# Reading the interface of a minibinder against an SseB-domain protein

The target is an SseB N-terminal domain-containing protein from Amycolatopsis, or possibly one domain of it: MSECVSEVPGAVPTDPVDAVLRLLADGRAEPRDLLEVLPGVVFGIAVDASGTAIVEPSPDGLPTVLVTTAPGHRERVDVPGWLDARLADLAAALPSDGVDVLLNPGGSTSRRVSAQSVRQAWLDAGTE

The starting design is a 64-residue minibinder: QRSGEVPLPDKSWFRRFSEEWELVEERREGNRRIYRFRRERFYAELIDDEERDQLYYRLRVEPQ

Predicted starting complex, target first:
Amino acid sequence: MSECVSEVPGAVPTDPVDAVLRLLADGRAEPRDLLEVLPGVVFGIAVDASGTAIVEPSPDGLPTVLVTTAPGHRERVDVPGWLDARLADLAAALPSDGVDVLLNPGGSTSRRVSAQSVRQAWLDAGTE
Amino acid sequence: QRSGEVPLPDKSWFRRFSEEWELVEERREGNRRIYRFRRERFYAELIDDEERDQLYYRLRVEPQ
């Protein structure tokens, strides 16, 4: 259960969010650090063959949309398609009390982020 | 079925989408009234299921 030490293959992060996710897994970052880097990437939202965002149930939390921070993470998820989305798209589209985001599903540093946190990151970026 | 429908806790989300998104379609399918909102190439569908007294949400993109 000690996953905090190593995700070794791919020594170079794919993007700033992936970099922070690795630090979070190592206990070397705080969740708020993640919010600061969310504006820096183009996300991929998993969609089914009809173009509907895929939602995975969660037994003890809100259902999640499956989201990647770079194309290199998509191969871990067997889905028909992906929709590019920026932070503003996620913040506007995701109801904050009905769904969360699962970042980079299938990876060792995968992390759930609330839609409320996504919206907060977008609002914070707009005040810069 | 991987429908992508998400139950919402109350109907305030109808107002929120109405404020930021353009309502482009409203239709009835049996006991469900479906509101389709558009923002760029994204479609958010709010589904008011009168029989279950439940609002659902799903996000779509139309292939164009």

At the site, the binder's fourth strand forms backbone hydrogen bonds with target G51 and A53. Nearby binder side chains meet target L83, A85 and a helix carrying D89, A92 and A93, while the binder's N-terminal loop and helix reach the target loop spanning P95 to G98.

All structures and outcomes here are computed predictions, untested by experiment. Each variant is built on and compared with the best design so far, called the incumbent.

## R60P/V61I

On the binder's fourth strand, R60 rests against target T52, while V61 touches target L83 and forms a backbone hydrogen bond with target G51. What happens with proline and isoleucine here?

The variant ranks far worse, and no reliable pose emerges. Proline lacks an amide hydrogen and fits strands poorly, making it the likelier culprit, although this pair cannot separate the two effects.

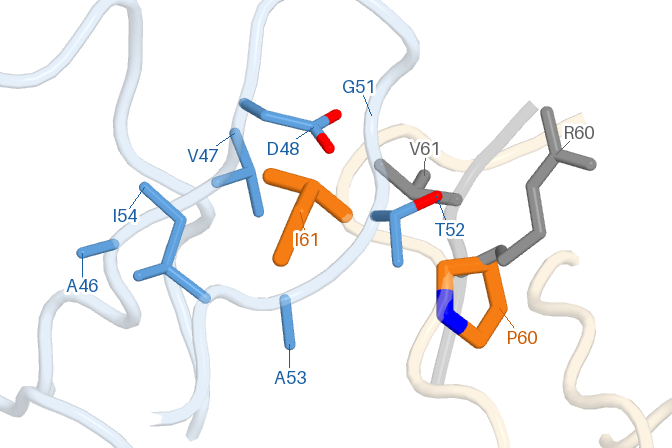
R60P/V61I laid onto the earlier pose, with old side chains gray, new ones orange and target residues, including G51, T52 and A53, blue. Throughout, dashed lines are the polar contacts of just the one model drawn; the text follows the consensus of the predictions, so the two can differ.

## E19R

E19, in the binder's helix, has no consistent contact with the target. Does reversing its charge matter?

The substitution is predicted to be harmful. R19 also finds no steady partner. Elsewhere, binder V6 gains target V99, but binder W21 loses its hydrogen bond to the target A92 backbone and binder F42 leaves target L83. The effect seems indirect, and local contacts do not explain it.

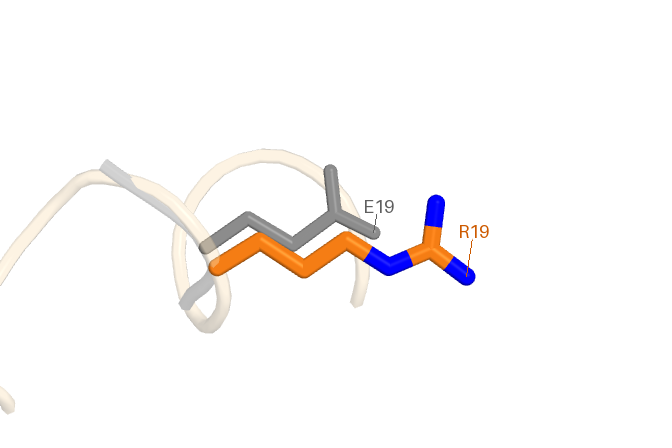
E19R, with no target residue near enough to draw.

## W13F

W13, in the binder's helix, lies against target P95, S96 and D97 and hydrogen-bonds to D97. How does phenylalanine compare?

It scores below the incumbent, with its placement uncertain. In this pose, the polar target loop may favor tryptophan's broader ring and hydrogen-bond donor.

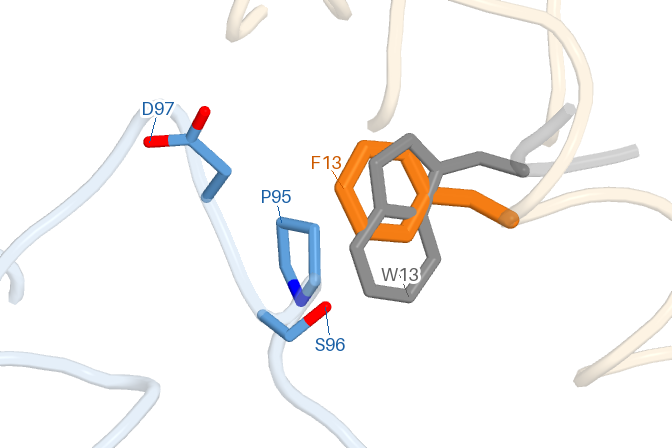
W13F beside target P95, S96 and D97.

## V61Y

Binder V61 sits where the fourth strand meets target G51 and L83. What does tyrosine do there?

V61Y is predicted to impair binding severely, and the complex cannot be modelled with confidence. A long ring with a polar tip is probably too bulky beside the paired backbones.

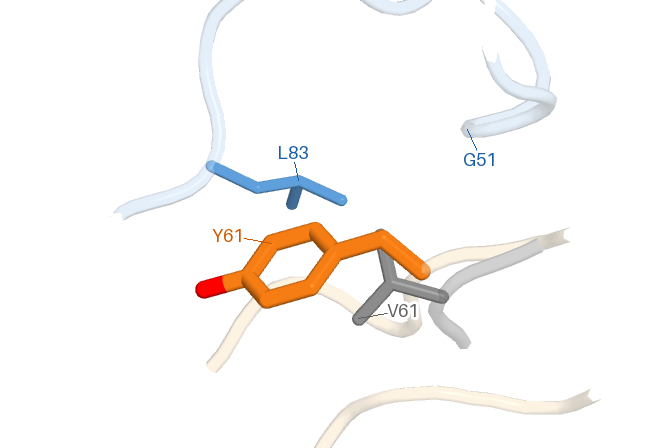
V61Y with target G51 and L83.

## G4H/V61I

G4, in the binder's N-terminal loop, only grazes target T52, A53 and V55, while binder V61 contacts target G51 and L83. How do histidine and isoleucine fare together?

The pair is predicted to be beneficial and becomes the incumbent. H4 hydrogen-bonds to target D48 and touches target T52 and I54. I61 keeps valine's contacts and adds target I45. Binder R2 gains contacts with target I54 and D78, and binder S3 pairs with the target V55 backbone, although binder W21 loses its bond to target A92 and binder F42 leaves target L83. A better anchored loop and fuller hydrophobic packing may both contribute.

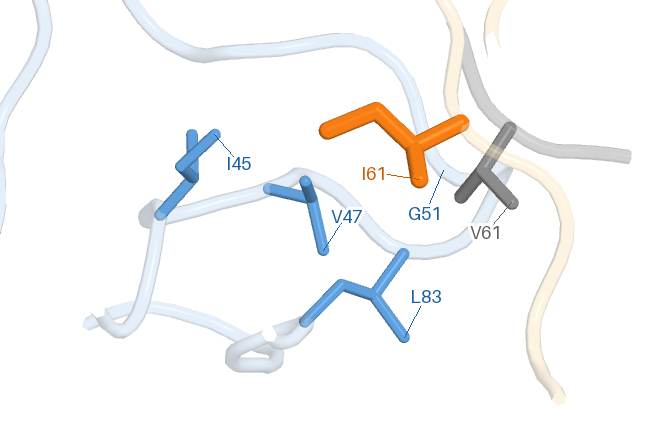
V61I among target I45, V47, G51 and L83.

## V6H/R39I

Binder loop residue V6 nestles against target V55, G98 and V99. R39, on the binder's second strand, forms a salt bridge with target D89 and touches target A92. What follows from making the first polar and the second hydrophobic?

The result scores far below the incumbent and has no dependable pose. Histidine may fit the nonpolar patch poorly, and isoleucine cannot form the salt bridge, so either could be responsible.

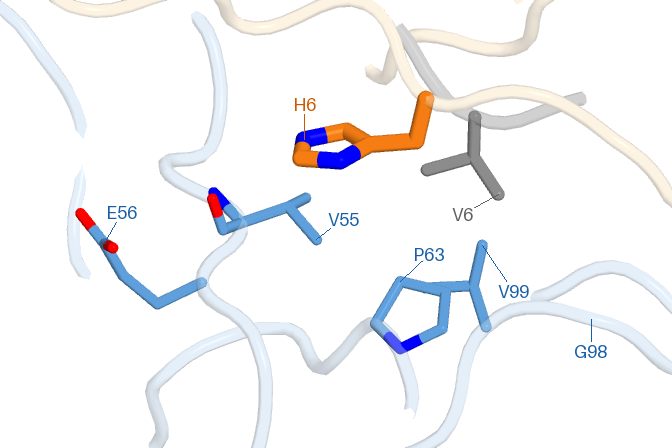
V6H near target V55, P63, G98 and V99.

## F42L

F42, on the binder's third strand, lies against target A85 and D89. What is the effect of leucine, which is hydrophobic but not aromatic?

Leucine is predicted to be strongly deleterious, leaving the binder without a clear placement. This surface seems to favor a flat ring over a branched side chain.

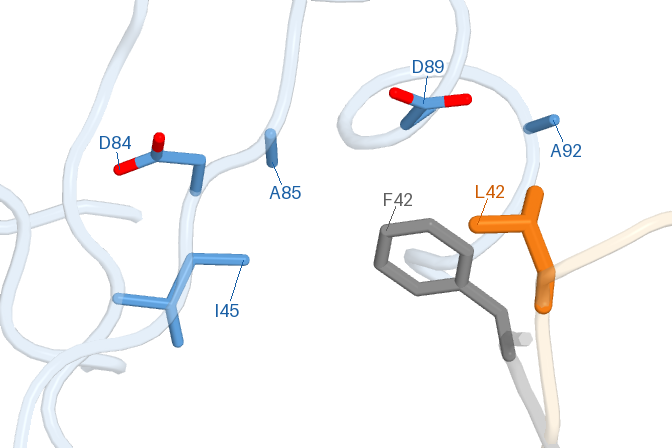
F42L laid onto the earlier pose, near target I45, A85, D89 and A92.

## R2K/F42A

Near the binder's N-terminus, R2 touches target I54, forms a salt bridge with target E56 and hydrogen-bonds to the target D78 backbone. Binder F42 meets target A85 and D89. How do lysine and alanine perform?

They rank far worse, with no trustworthy pose. Lysine preserves the charge whereas alanine removes the whole ring, so F42A is the stronger suspect, though R2K may contribute.

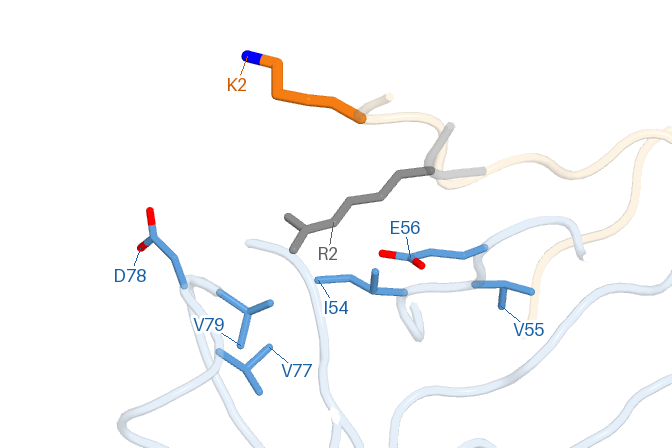
R2K near target I54, E56 and D78.

## R58Y/I61T

On the binder's fourth strand, R58 touches target T52, and I61 contacts target I45, L83 and the G51 backbone. What comes of tyrosine and threonine?

This combination is predicted to be very harmful, and its pose is unresolved. Threonine would bring a hydroxyl and less bulk to a hydrophobic patch, a plausible cost, but tyrosine's share is unknown.

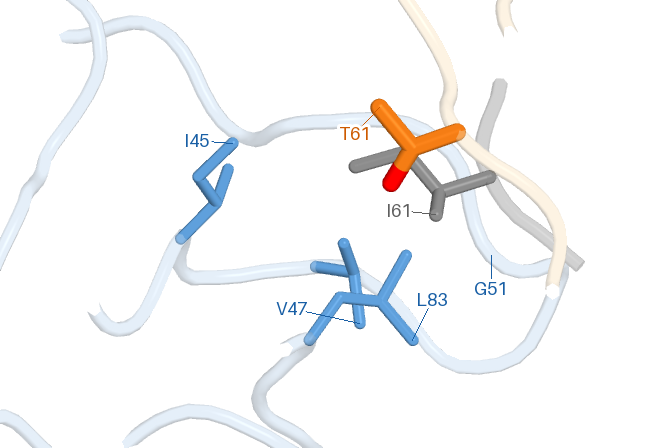
I61T among target I45, V47, G51 and L83.

## R2K/F42V

Binder R2 reaches target I54, E56 and D78, and binder F42 covers target A85 and D89. What if lysine is paired with valine at position 42?

The variant scores far below the incumbent and cannot be placed reliably. Like leucine and alanine, valine lacks a ring, which may be the shared problem. R2K remains untested alone.

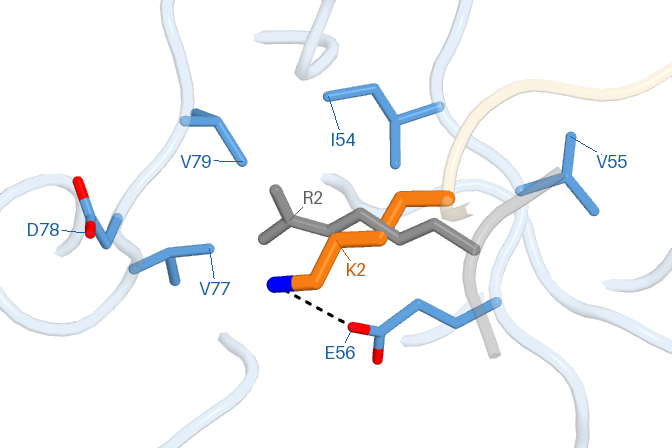
R2K beside target I54, V55, E56 and D78.

## Y57N

Y57, on the binder's fourth strand, hydrogen-bonds to the target A93 backbone and leans on target P95. How does asparagine, another hydrogen-bonding residue, fare?

Y57N ranks far worse, yielding no convincing pose. Asparagine probably lacks the reach and packing surface of tyrosine.

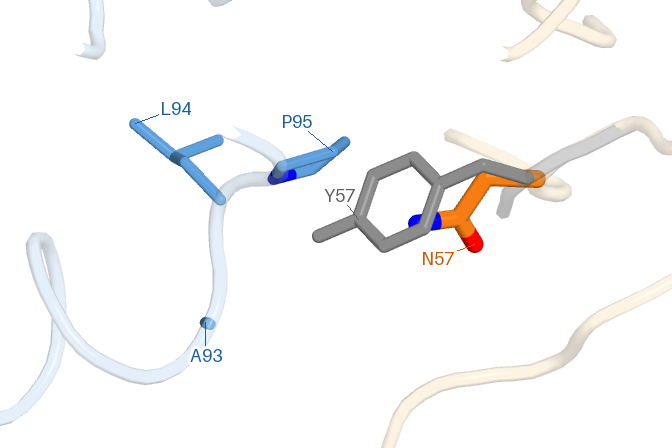
Y57N laid onto the earlier pose, beside target A93, L94 and P95.

## L8K/F17I

Binder loop residue L8 touches target P95, while F17 in the binder's helix just brushes target A92 and A93. What do lysine and isoleucine bring?

Together they are predicted to impair binding greatly, with no settled arrangement. Lysine puts charge at a nonpolar contact, and isoleucine may disturb the helix or its packing. Their effects cannot be separated.

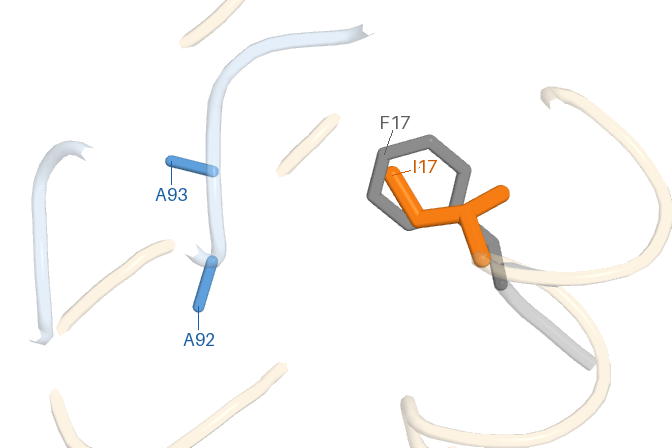
F17I laid onto the earlier pose, near target A92 and A93.

## W21F

W21, in the loop after the binder's helix, rests on target A92 and A93. What happens with a smaller aromatic ring?

Phenylalanine is predicted to improve binding and is carried forward. The pose shifts, and F21 meets target A93, L94 and P95. Binder V6, L8 and W13 gain target E56, P63 and G98, respectively, while binder R2, H4 and V6 lose their respective contacts with target D78, I54 and V99. The smaller ring may let the whole binder seat more favorably.

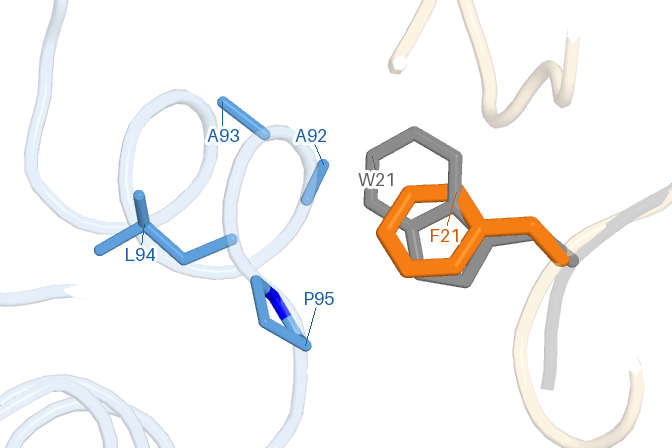
W21F with the old binder laid onto the new pose, beside target A92, A93, L94 and P95.

## S3P/W13M

Binder loop residue S3 makes a backbone hydrogen bond with target V55, and W13 in the binder's helix now touches target G98. How do proline and methionine compare?

The pair scores above the incumbent and replaces it. P3 only skims target V55, while M13 keeps the contact with target G98. Binder P9 gains target L62 and binder R58 gains target T52, but binder E20 loses target P95. Proline may stiffen the loop, and flexible methionine may suit a position that no longer bonds to target D97. Neither can be credited alone.

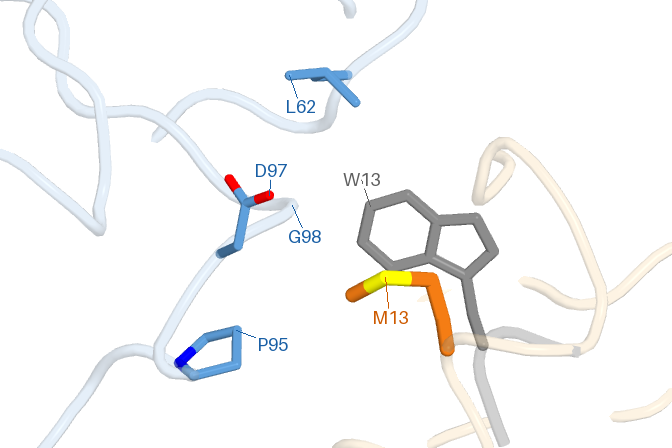
W13M near target L62, P95, D97 and G98.

## H4G/R60P

Binder H4 touches and hydrogen-bonds to target D48, while binder R60 now hydrogen-bonds to target T52. What results from glycine in the loop and proline in the strand?

The substitutions are predicted to be highly deleterious, and no firm pose is found. Both remove hydrogen-bonding side chains, and proline probably distorts the strand too.

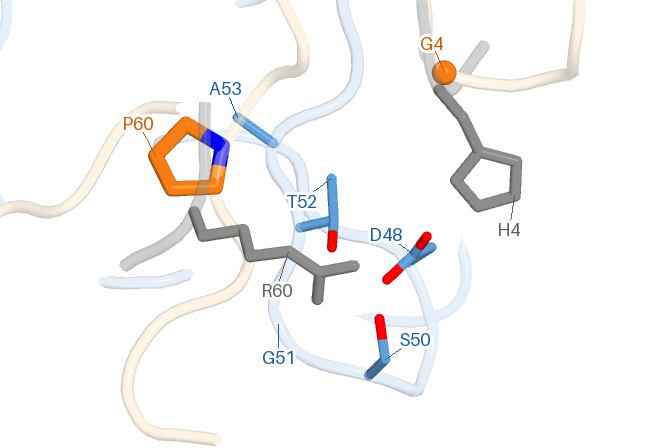
H4G/R60P laid onto the earlier pose, near target D48, G51, T52 and A53.

## Y57H

In the shifted pose, binder Y57 sits among target V55, P63 and V99. How does histidine's ring serve there?

It ranks far worse, with the binder's position left in doubt. Smaller and more polar, histidine probably fills this hydrophobic patch poorly.

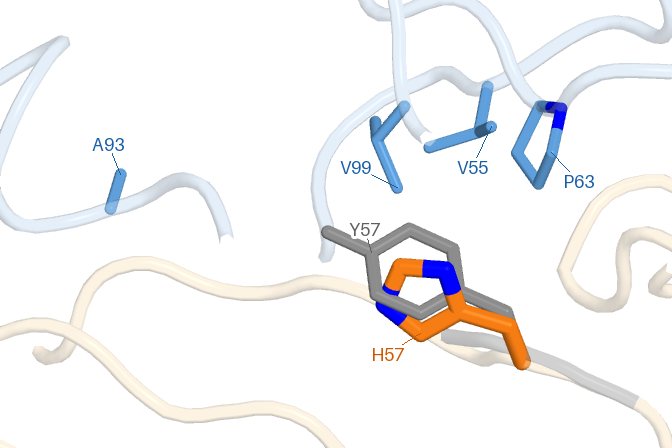
Y57H laid onto the earlier pose, among target V55, P63, A93 and V99.

## F42H

Binder F42 now lies across target D89, A92 and A93. What does histidine do in this setting?

The substitution is predicted to be roughly neutral, so the incumbent stays. H42 keeps the same partners. Binder P3 gains target T52, and binder H4 adds hydrogen bonds to target D48 and V55, while binder V6, P9 and R39 lose packing against target P63, L62 and A92, respectively. A flat ring may matter more here than hydrophobicity, although the ringless replacements are tested only before the pose shift.

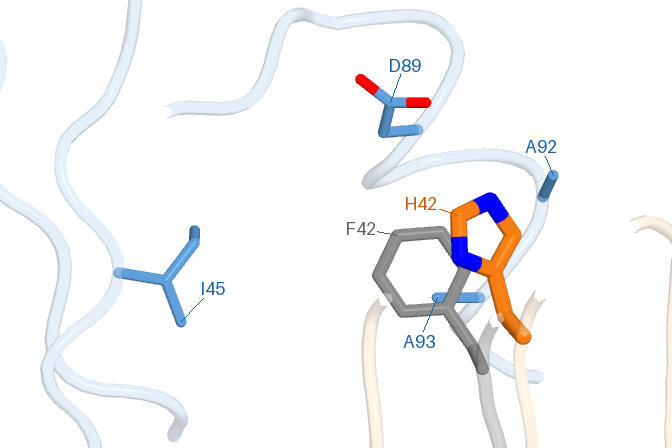
F42H beside target I45, D89, A92 and A93.

## What this target wants from a binder

The best design carries S3P/G4H/W13M/W21F/V61I and ranks far better than the start: QRPHEVPLPDKSMFRRFSEEFELVEERREGNRRIYRFRRERFYAELIDDEERDQLYYRLRIEPQ

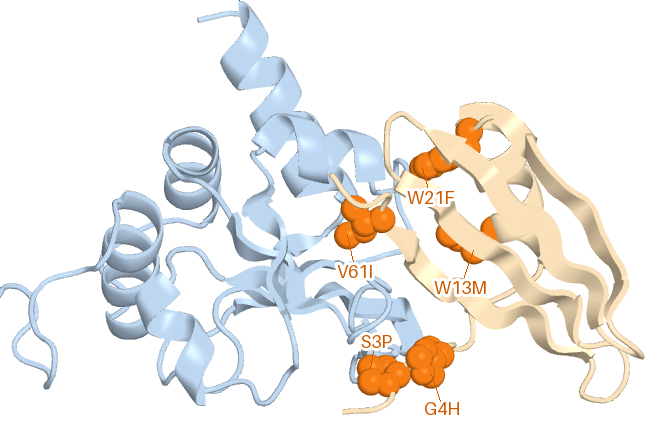
The final complex, with the target pale blue, the binder pale orange and side chains that differ from the start as orange spheres.

The predictions favor a regular fourth strand, with binder L59 and I61 bonded to the backbones of target A53 and G51. Around it, they favor a medium-sized aliphatic residue at binder position 61 against target I45 and L83, tyrosine at 57 against target V55, P63 and V99, and a flat ring at 42 against the target helix. At binder position 21, phenylalanine is preferred to tryptophan, the only gain traced to a single substitution.

Support is less direct for histidine at binder position 4 beside target D48 and for nonpolar residues at 6 and 8 near target P63. The same holds for binder F17 against target P95 and binder R39, which bonds to the target backbone at A91, A92 and L94.

The predictions disfavor tyrosine at binder position 61, small polar residues at 57, ringless side chains at 42 and arginine at 19. Proline at 60 and threonine at 61 also look best avoided, though each appears only alongside another substitution.